# Reshaping a minibinder against an Acetobacter PilZ domain protein

The surface this binder covers has two main parts: an exposed strand edge, and a helix near the target's N-terminus together with the loop that follows it. The target is a PilZ domain-containing protein from Acetobacter, and the binder is a 64-residue minibinder.

Target sequence: MEAVALMRTRYDRPRNNQTDSLLQFDSVQPSYEHSHEGMRVRRLRGFDSRTGHFPARIGDQCRLAFSAGGVALSARGATLQDVVRVVYLVKDASKLSSCGSFASDALGANRPATTVLVVEKFDRPEIEIELELIARIPEHALSA

Starting binder: MKITFKEAIEILQKLKKEQGNILVIQIEIEGEIASMQVYDKDGDELAAFHFEKNEDGELVADIN

Predicted starting complex, target first:
């Protein structure tokens, strides 16, 4: 039996709805433990804003996308240190290893949870990666 | 049977390219655990896998 056939067979087993919901929906669904309002920044793409060009390498796109994310968070009184989850949208998850150092540099000591979505395509073929950032609302912003 | 996280990504991405009924592979990583969920074009979940780090630090899933 091919490993592919074995994996398909395995997913037909009865799912524990509570367990699957906890894993799948605690990261996406508004579980009550994650009921802070949170900031979400979407469609972060790594292009040169002056020229509109996307670098060929996914790592360079990743670096620029994190930089754009930092700017967007700053406009709302947050920083990359407030990020609790990074969502990576990619066409090929095997290429994400070339983003590791850039993500680490951007996030510093912060260790957010990671979601990777392997999608079919973007609206432009040169796009290799898109980010979403989910950040907690900083305490100074809450007291306002 | 055990499968590594890397092997699972390779297999699922190959399936996605070959079969056309897989729309999204969703991967969640937090601490010592990870999961993968596979969705079809209708938004139905086709598969879900749970991975935990072994003593060598590698994420593995038990497939019986």
């Amino acid at each position: 039996m091919e490993a592919v056939a074995l994996m398909r067979t395995r997913y037909d087993r009865p799912r524990n709805n509570q367990t699957d919901s906890l894993l799948q929906f605690d990261s996406v669904q508004p579980s009550y433990e994650h009921s802070h309002e949170g900031m979400r920044v979407r469609r972060l793409r790594g292009f040169d804003s002056r020229t509109g060009h996307f670098p060929a390498r996914i790592g360079d796109q990743c670096r620029l996308a994190f930089s754009a994310g930092g700017v967007a968070l700053s406009a709302r009184g947050a920083t990359l240190q407030d990020v609790v989850r990074v969502v990576y949208l990619v066409k090929d998850a095997s290429k994400l290893s070339s983003c590791g150092s850039f993500a680490s540099d951007a996030l510093g000591a912060n260790r957010p949870a990671t979601t990777v979505l392997v999608v079919e395509k973007f609206d432009r073929p040169e796009i290799e990666i898109e980010l979403e950032l989910i950040a907690r609302i900083p305490e100074h912003a809450l007291s306002a | 049977m055990k499968i590594t996280f890397k092997e699972a990504i390779e297999i699922l991405q190959k399936l996605k390219k070959e079969q056309g009924n897989i729309l999204v592979i969703q991967i969640e990583i937090e601490g010592e655990i990870a999961s993968m969920q596979v969705y079809d074009k209708d938004g139905d979940e086709l598969a879900a896998f749970h991975f935990e780090k072994n003593e060598d630090g590698e994420l593995v899933a038990d497939i019986n």

At the outset, the binder's second strand pairs with the target's edge from Thr114 to Val118, while its helix and neighbouring strands cover target Val4, Leu6, Met7 and Tyr11.

Every structure and outcome here comes from computation, with no affinity measured. Each trial makes substitutions in the template, meaning the binder that currently scores highest. Residues belong to the binder unless marked as the target's.

## Trial 1: Leu23 to Val, Glu28 to Asp, Gln37 to Glu

On the pairing strand, Leu23 grazes target Val118 to Glu120, and Glu28 makes a salt bridge with target Arg85 and a hydrogen bond with target Thr115. Gln37 has no stable partner.

The variant is predicted to bind more tightly and becomes the template. Asp28 keeps both bonds, while Val23 and Glu37 remain peripheral. In the shifted pose, Glu30 also reaches target Arg85 and Lys16 bonds to the backbone of target Val119. The shorter acid may let these charges settle together, though no substitution is tested alone.

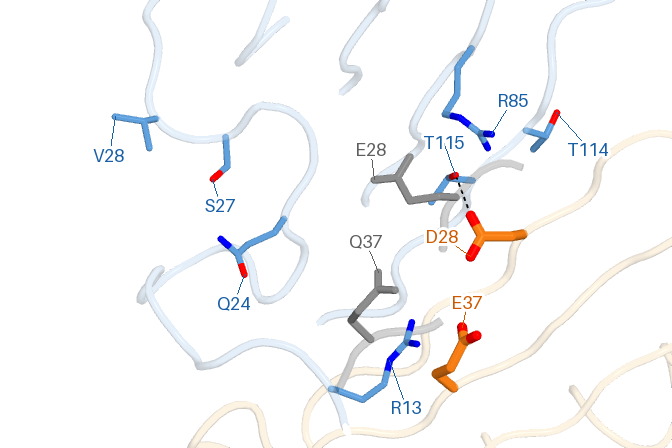
Glu28 to Asp and Gln37 to Glu with target Arg85, Thr114 and Thr115, showing old side chains in gray, new ones in orange and target residues in blue. These views use one predicted model apiece and draw its polar contacts as dashes; the discussion ignores those that don't recur across predictions.

## Trial 2: Asp28 to Phe, Ala47 to Ile

Asp28 holds target Arg85 and Thr115; Ala47 has no consistent contact. This pair scores far below the template and cannot be placed reliably on the target. A phenyl ring offers neither the charge nor the hydrogen-bonding oxygens of Asp, a likely cost.

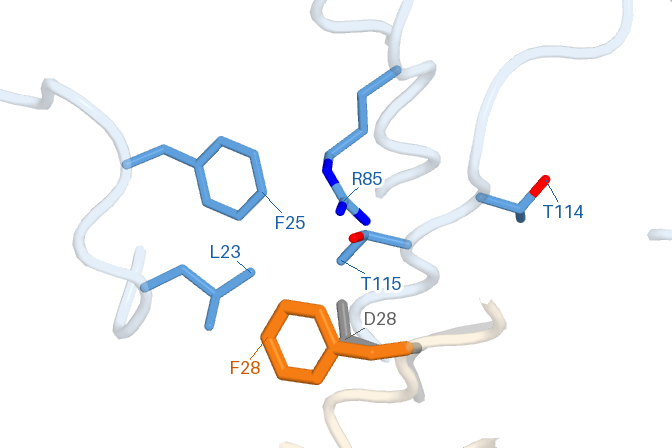
Asp28 to Phe with target Arg85, Thr114 and Thr115.

## Trial 3: Leu15 to Ile, Glu45 to Leu

Helix residue Leu15 rests against target Val4, and loop residue Glu45 against target Tyr11 and Arg13. Predicted binding is much weaker, with no dependable pose. Ile branches close to the backbone and may fit the helix poorly, while Leu45 removes an acid beside an arginine.

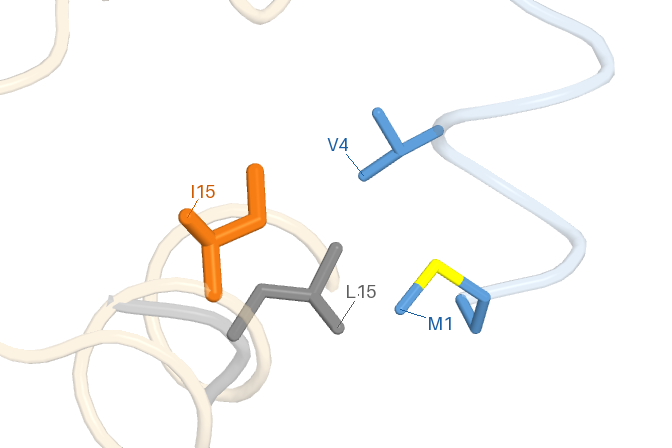
Leu15 to Ile with target Met1 and Val4.

## Trial 4: Gln26 to Val, Ile29 to Gln

Gln26 lies across target Thr115 and Leu117, and Ile29 pairs with the backbone of target Thr114. The result falls far below the template, and its placement is uncertain. Gln could make the same backbone bond, so the loss may reflect weaker hydrophobic support for the strand, or the shorter reach of Val26.

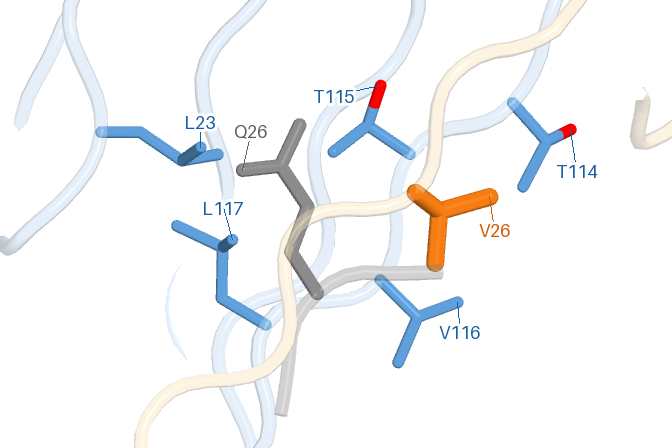
Gln26 to Val with target Thr115, Val116 and Leu117.

## Trial 5: Gln13 to Met, Glu45 to Asp

From the helix, Gln13 hydrogen-bonds to target Asp92 and the backbone of target Ala93. Glu45 touches target Tyr11 and Arg13.

The variant is predicted to bind much more weakly. In a shifted pose, Met13 meets target Asp92, Ala93 and Val118 without hydrogen bonds, and Asp45 loses its contacts. Nonpolar contact appears a poor replacement for the amide's bonds.

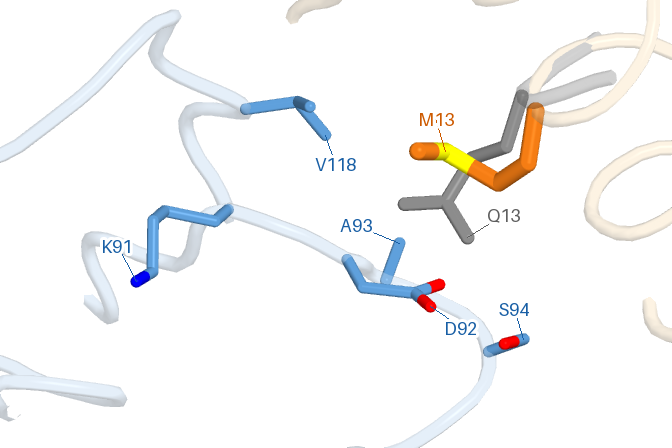
Gln13 to Met with target Asp92, Ala93 and Val118.

## Trial 6: Leu46 to Arg, Ile63 to Val

Leu46 brushes target Thr9 and Arg10, while Ile63, on the last strand, covers target Leu6 and Met7. These changes score below the template. Neither new residue keeps a stable contact: Val may be too short, and Arg may be unwelcome near the target's own arginines.

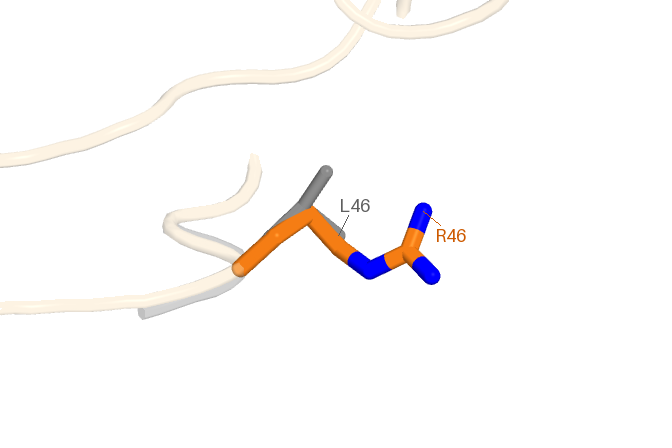
The binder's Leu46 to Arg substitution in close-up.

## Trial 7: Met1 to Leu, Ala48 to Ser

Met1 only skims target Leu6, and Ala48 has no lasting contact. Tighter binding is predicted, and both substitutions enter the template. Leu1 now nestles against target Glu2, Ala3 and Leu6, while Ser48 lightly touches target Arg10 and Arg15. Better coverage of the start of the target helix is a plausible reason, although Ser48 may contribute.

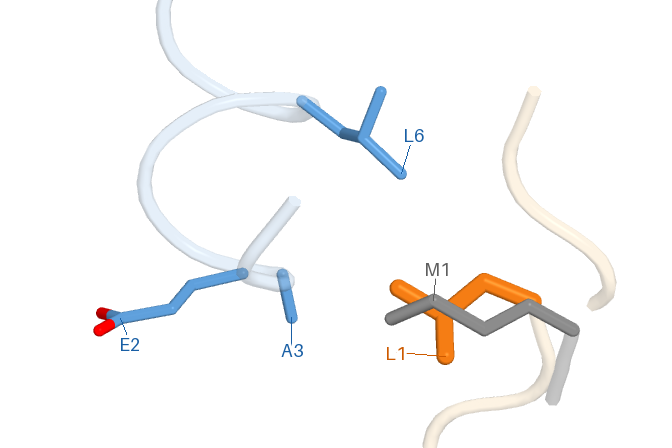
Met1 to Leu with target Glu2, Ala3 and Leu6.

## Trial 8: Ile3 to Val, Leu15 to Asp, Glu30 to Asp

Ile3 grazes target Ala3 and Met7, Leu15 now leans on target Arg8 and Tyr11, and Glu30 bridges to target Arg85. The variant scores far below the template and has no trustworthy pose. Even near an arginine, position 15 may need leucine's nonpolar shape, though either of the other shortened side chains could also matter.

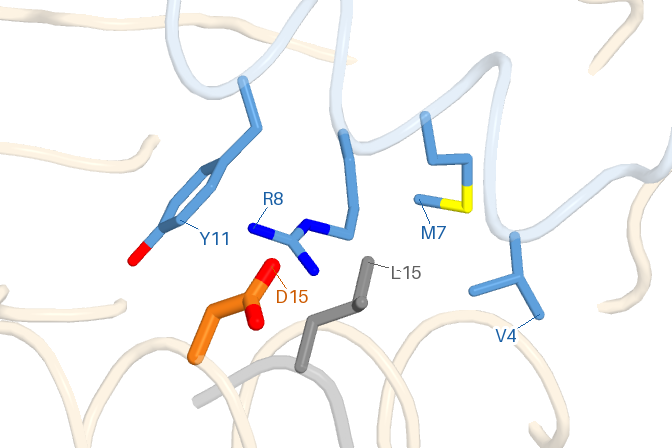
Leu15 to Asp with target Val4, Met7, Arg8 and Tyr11.

## Trial 9: Ala47 to Leu, Phe49 to Lys

On the fourth strand, Ala47 contacts target Arg10 and Tyr11, and Phe49 covers target Met7 and Arg10. Modelled binding weakens greatly. The pose moves, neither replacement holds the target, and Leu1 and Ile11 lose helix contacts. Lys probably suits neither the nonpolar methionine nor the positive arginine, and Leu47 may crowd the site.

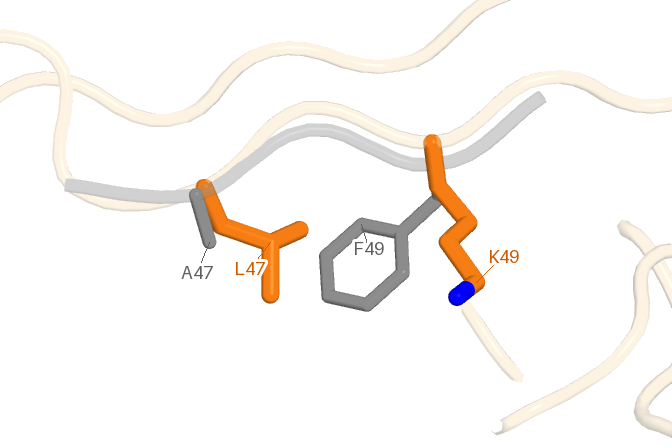
The binder's Ala47 to Leu and Phe49 to Lys substitutions.

## Trial 10: Leu15 to Arg, Lys16 to His

Leu15 sits against target Arg8 and Tyr11; Lys16 touches target Val118 and bonds to the backbone of target Val119. With its docking unresolved, the variant lands far below the template. Arg15 would bring like charges together, and His lacks lysine's reach, so either could be responsible.

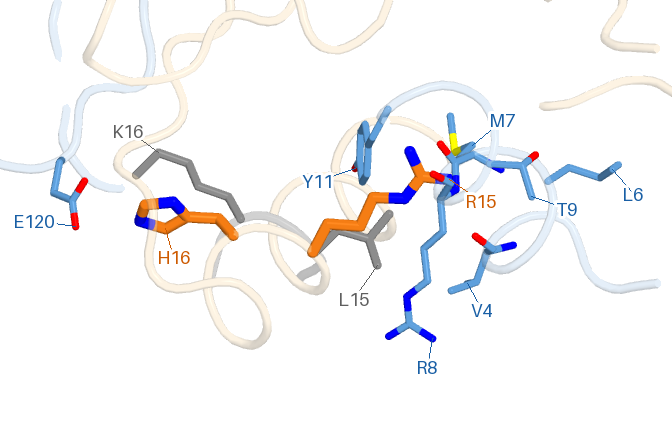
Leu15 to Arg and Lys16 to His with target Met7, Arg8, Tyr11 and Glu120.

## Trial 11: Glu18 to Asp, Asp40 to Asn, Leu46 to Met

Glu18 forms a salt bridge with target Arg8, Asp40 skims target Leu23, and Leu46 rests on target Tyr11. Much weaker binding is predicted, and no reliable arrangement emerges. Shortening one acid and neutralizing another may loosen the hold on this arginine-rich region.

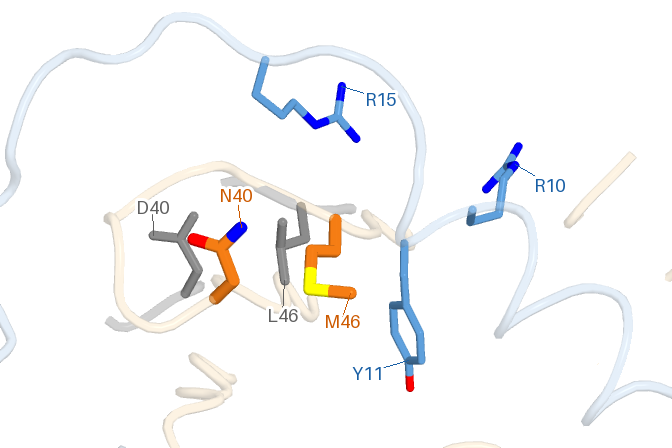
Leu46 to Met and Asp40 to Asn with target Arg10, Tyr11 and Arg15.

## Trial 12: Leu12 to Phe, Val23 to Ile

Leu12 presses on target Met7, while Val23 lies at the rim near target Val118 to Glu120. The pair scores far below the template. Phe12 reaches target Met7 and Tyr11, and Ile23 meets target Thr19, but the pose shifts and Ile22 leaves target Tyr11. The added bulk may displace an existing fit, though the contacts give no clear explanation.

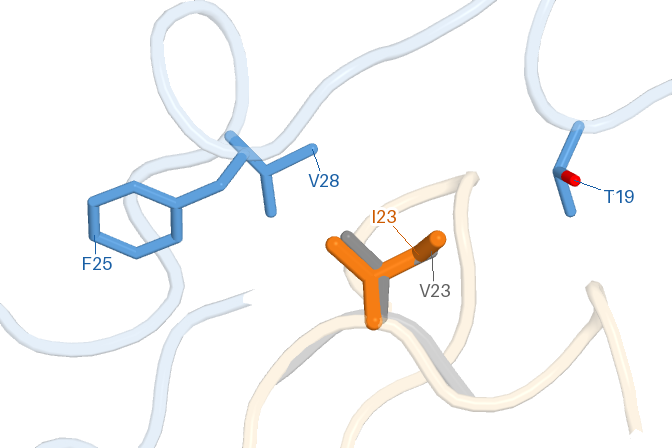
Val23 to Ile with target Thr19, Phe25 and Val28.

## Trial 13: Leu12 to Trp, Lys41 to Ile, Phe49 to Asn

Leu12 and Phe49 both touch target Met7, whereas loop residue Lys41 has no regular partner. The variant is expected to bind far more weakly. The binder shifts, and none of the new residues makes a lasting contact. Trp may be too large and Asn too small and polar to enclose the methionine.

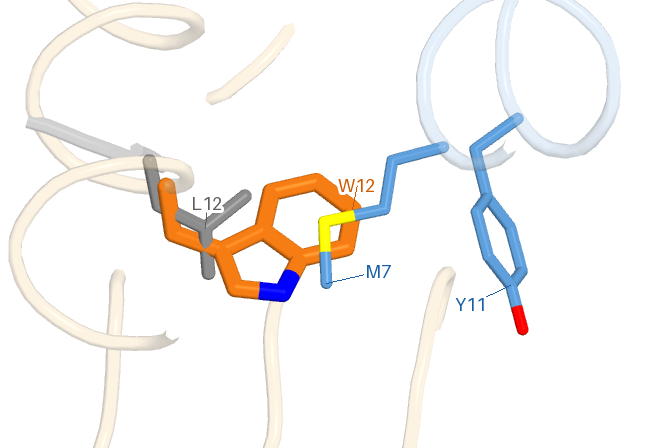
Leu12 to Trp with target Met7 and Tyr11.

## Trial 14: Ile22 to Val, Ile27 to Asn, Glu30 to Tyr

Ile22 touches target Tyr11, Ile27 pairs with and lies against target Val116, and Glu30 bridges to target Arg85. This combination scores far below the template, leaving the pose in doubt. Asn favors strands less than Ile does, and Tyr cannot form the salt bridge, so the strand pairing probably suffers.

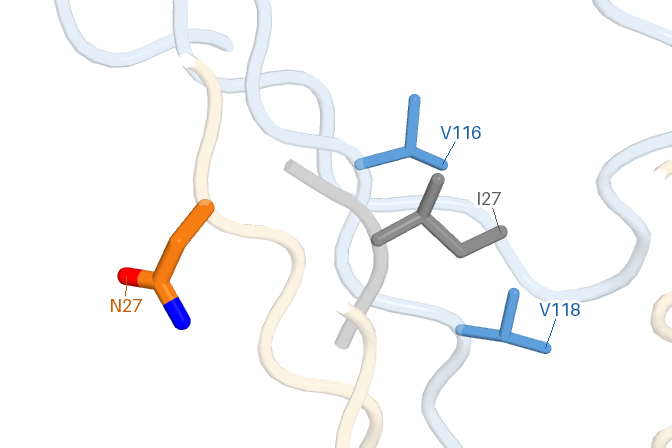
Ile27 to Asn with target Val116 and Val118.

## Trial 15: Ile3 to Gln, Gln13 to Tyr, Ile63 to Phe

Ile3 and Ile63 border the target helix near its Ala3, and Gln13 bonds to target Asp92 and Ala93. Predicted binding drops sharply, without a credible docked structure. Tyr, like Met earlier, may be unable to reproduce the amide's bonds, but the other substitutions cloud that reading.

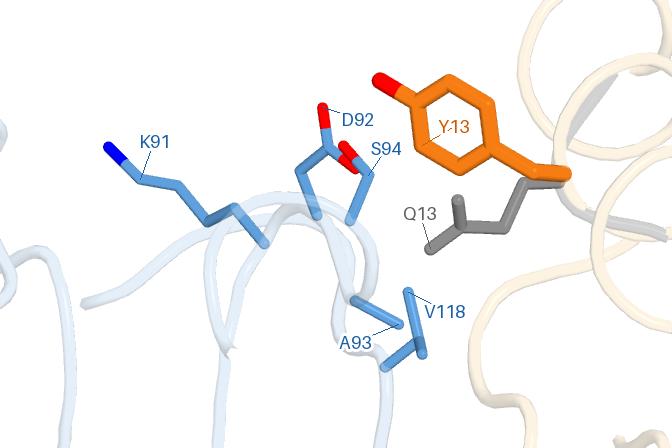
Gln13 to Tyr with target Asp92, Ala93 and Val118.

## Trial 16: Ile11 to Leu, Gln19 to Leu, Leu46 to Ile

Ile11 fits among target Ala3, Val4 and Met7, while Gln19 and Leu46 touch target Tyr11. The variant falls far below the template. All three positions lose contact as the pose shifts, and Leu1 and Leu12 slip off the target helix. Since Leu and Ile differ only in branching, shape may matter here beyond hydrophobicity.

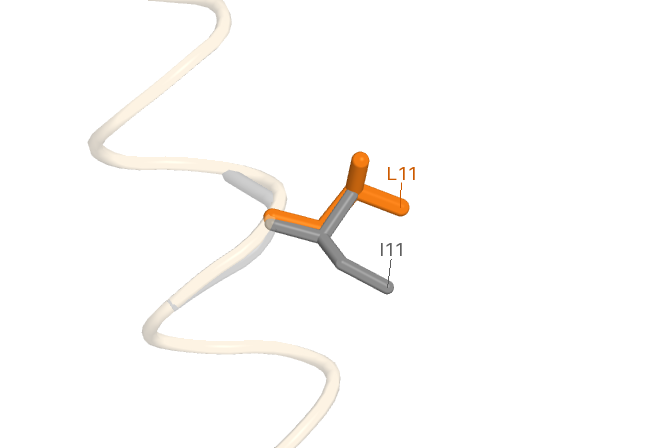
The binder's Ile11 to Leu substitution in close-up.

## Trial 17: Asp28 to Arg, Lys41 to Glu

Asp28 engages target Arg85 and Thr115, and Lys41 has no settled partner. These charge reversals are predicted to weaken binding greatly. Arg28 merely grazes target Thr114 and Thr115. New salt bridges join Glu41 to target Arg15 and Lys16 to target Glu120, but apparently cannot offset losing the acid beside target Arg85.

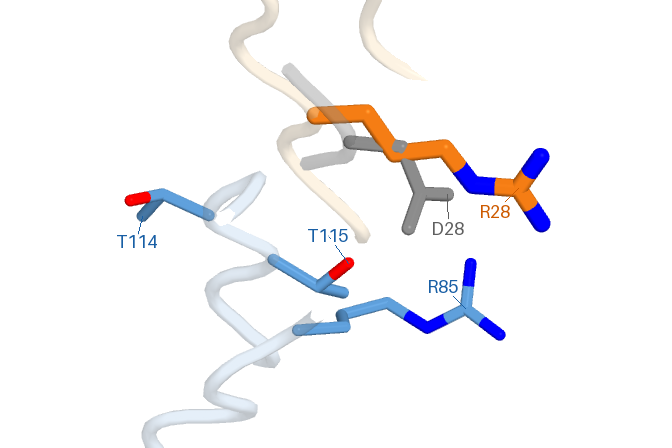
Asp28 to Arg with target Arg85, Thr114 and Thr115.

## Trial 18: Ile29 to Val, Phe49 to Tyr

Ile29 pairs with the backbone of target Thr114, and Phe49 covers target Met7 and Arg10. The variant scores above the template and replaces it. Val29 keeps the backbone bond, and Tyr49 stays on target Met7, which Leu15 and Ile63 now also reach. Retaining a branched strand residue and an aromatic ring, unlike the earlier substitutions here, may allow a snugger fit around the methionine.

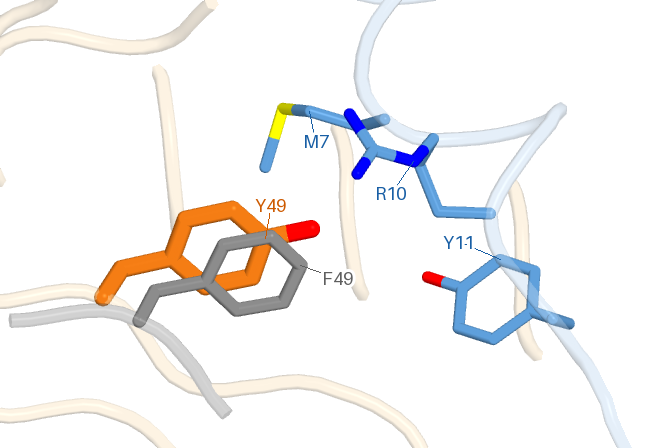
Phe49 to Tyr with target Met7, Arg10 and Tyr11.

## Trial 19: Ile11 to Met, Asn64 to Tyr

Ile11 contacts target Ala3, Val4 and Met7, and terminal Asn64 brushes target Leu6 and Arg10. Far weaker binding is predicted, so the template stands. Neither replacement holds the target, and Leu1 and Ile3 lose their helix contacts in the altered pose. Together with the Leu variant, this suggests that position 11 relies on isoleucine's shape.

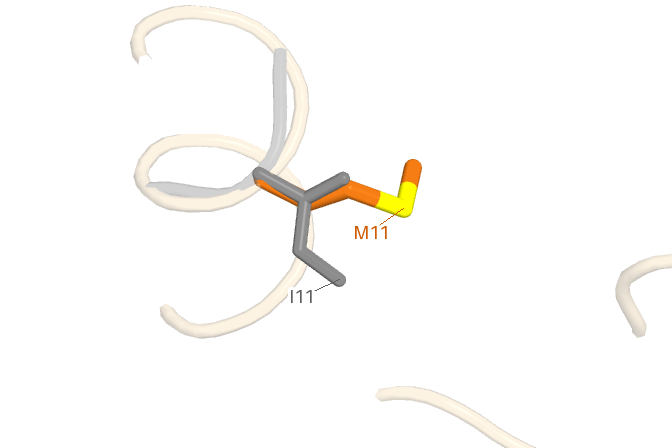
The binder's Ile11 to Met substitution in close-up.

## The resulting design

The overall best comes from trial 18 and carries Leu1, Val23, Asp28, Val29, Glu37, Ser48 and Tyr49. It scores far above the starting binder, with a confidently modelled interface.

Final binder: LKITFKEAIEILQKLKKEQGNIVVIQIDVEGEIASMEVYDKDGDELASYHFEKNEDGELVADIN

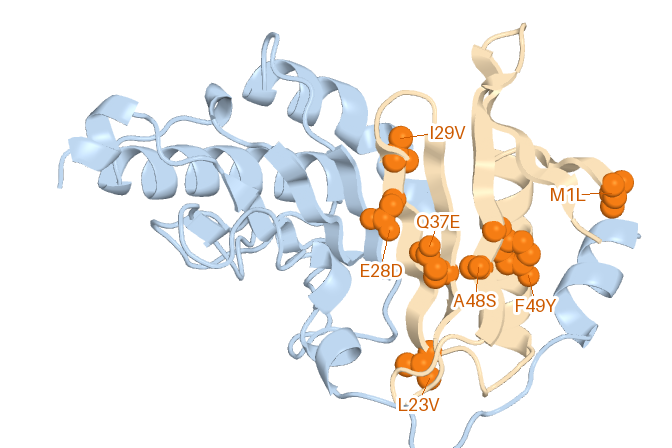
The final complex, with the target pale blue, the binder pale orange and side chains that differ from the start as orange spheres.

## What this target wants from a binder

Along the target's strand edge, the predictions favor backbone pairing through branched, nonpolar Ile25, Ile27 and Val29, with acids at 28 and 30 facing target Arg85. Nearby, they favor the amide of Gln13 for target Asp92 and Ala93, and Lys16 for target Glu120.

On the target helix, they favor a close enclosure of target Met7 by Ile3, Ile11, Leu12, Leu15, Ile63 and an aromatic ring at 49, with Leu1 covering the helix's start. Gln19, Ile22 and Leu46 meet target Tyr11, while Glu18 and Asp40 pair with target Arg8 and Arg13.

Because substitutions come in groups, the preferences at single positions remain inferences. Taken together, the predictions argue against positive charge beside the target's arginines, large rings at 12, polar residues at 15, small or charged ones at 49, and even mild changes of shape at 11.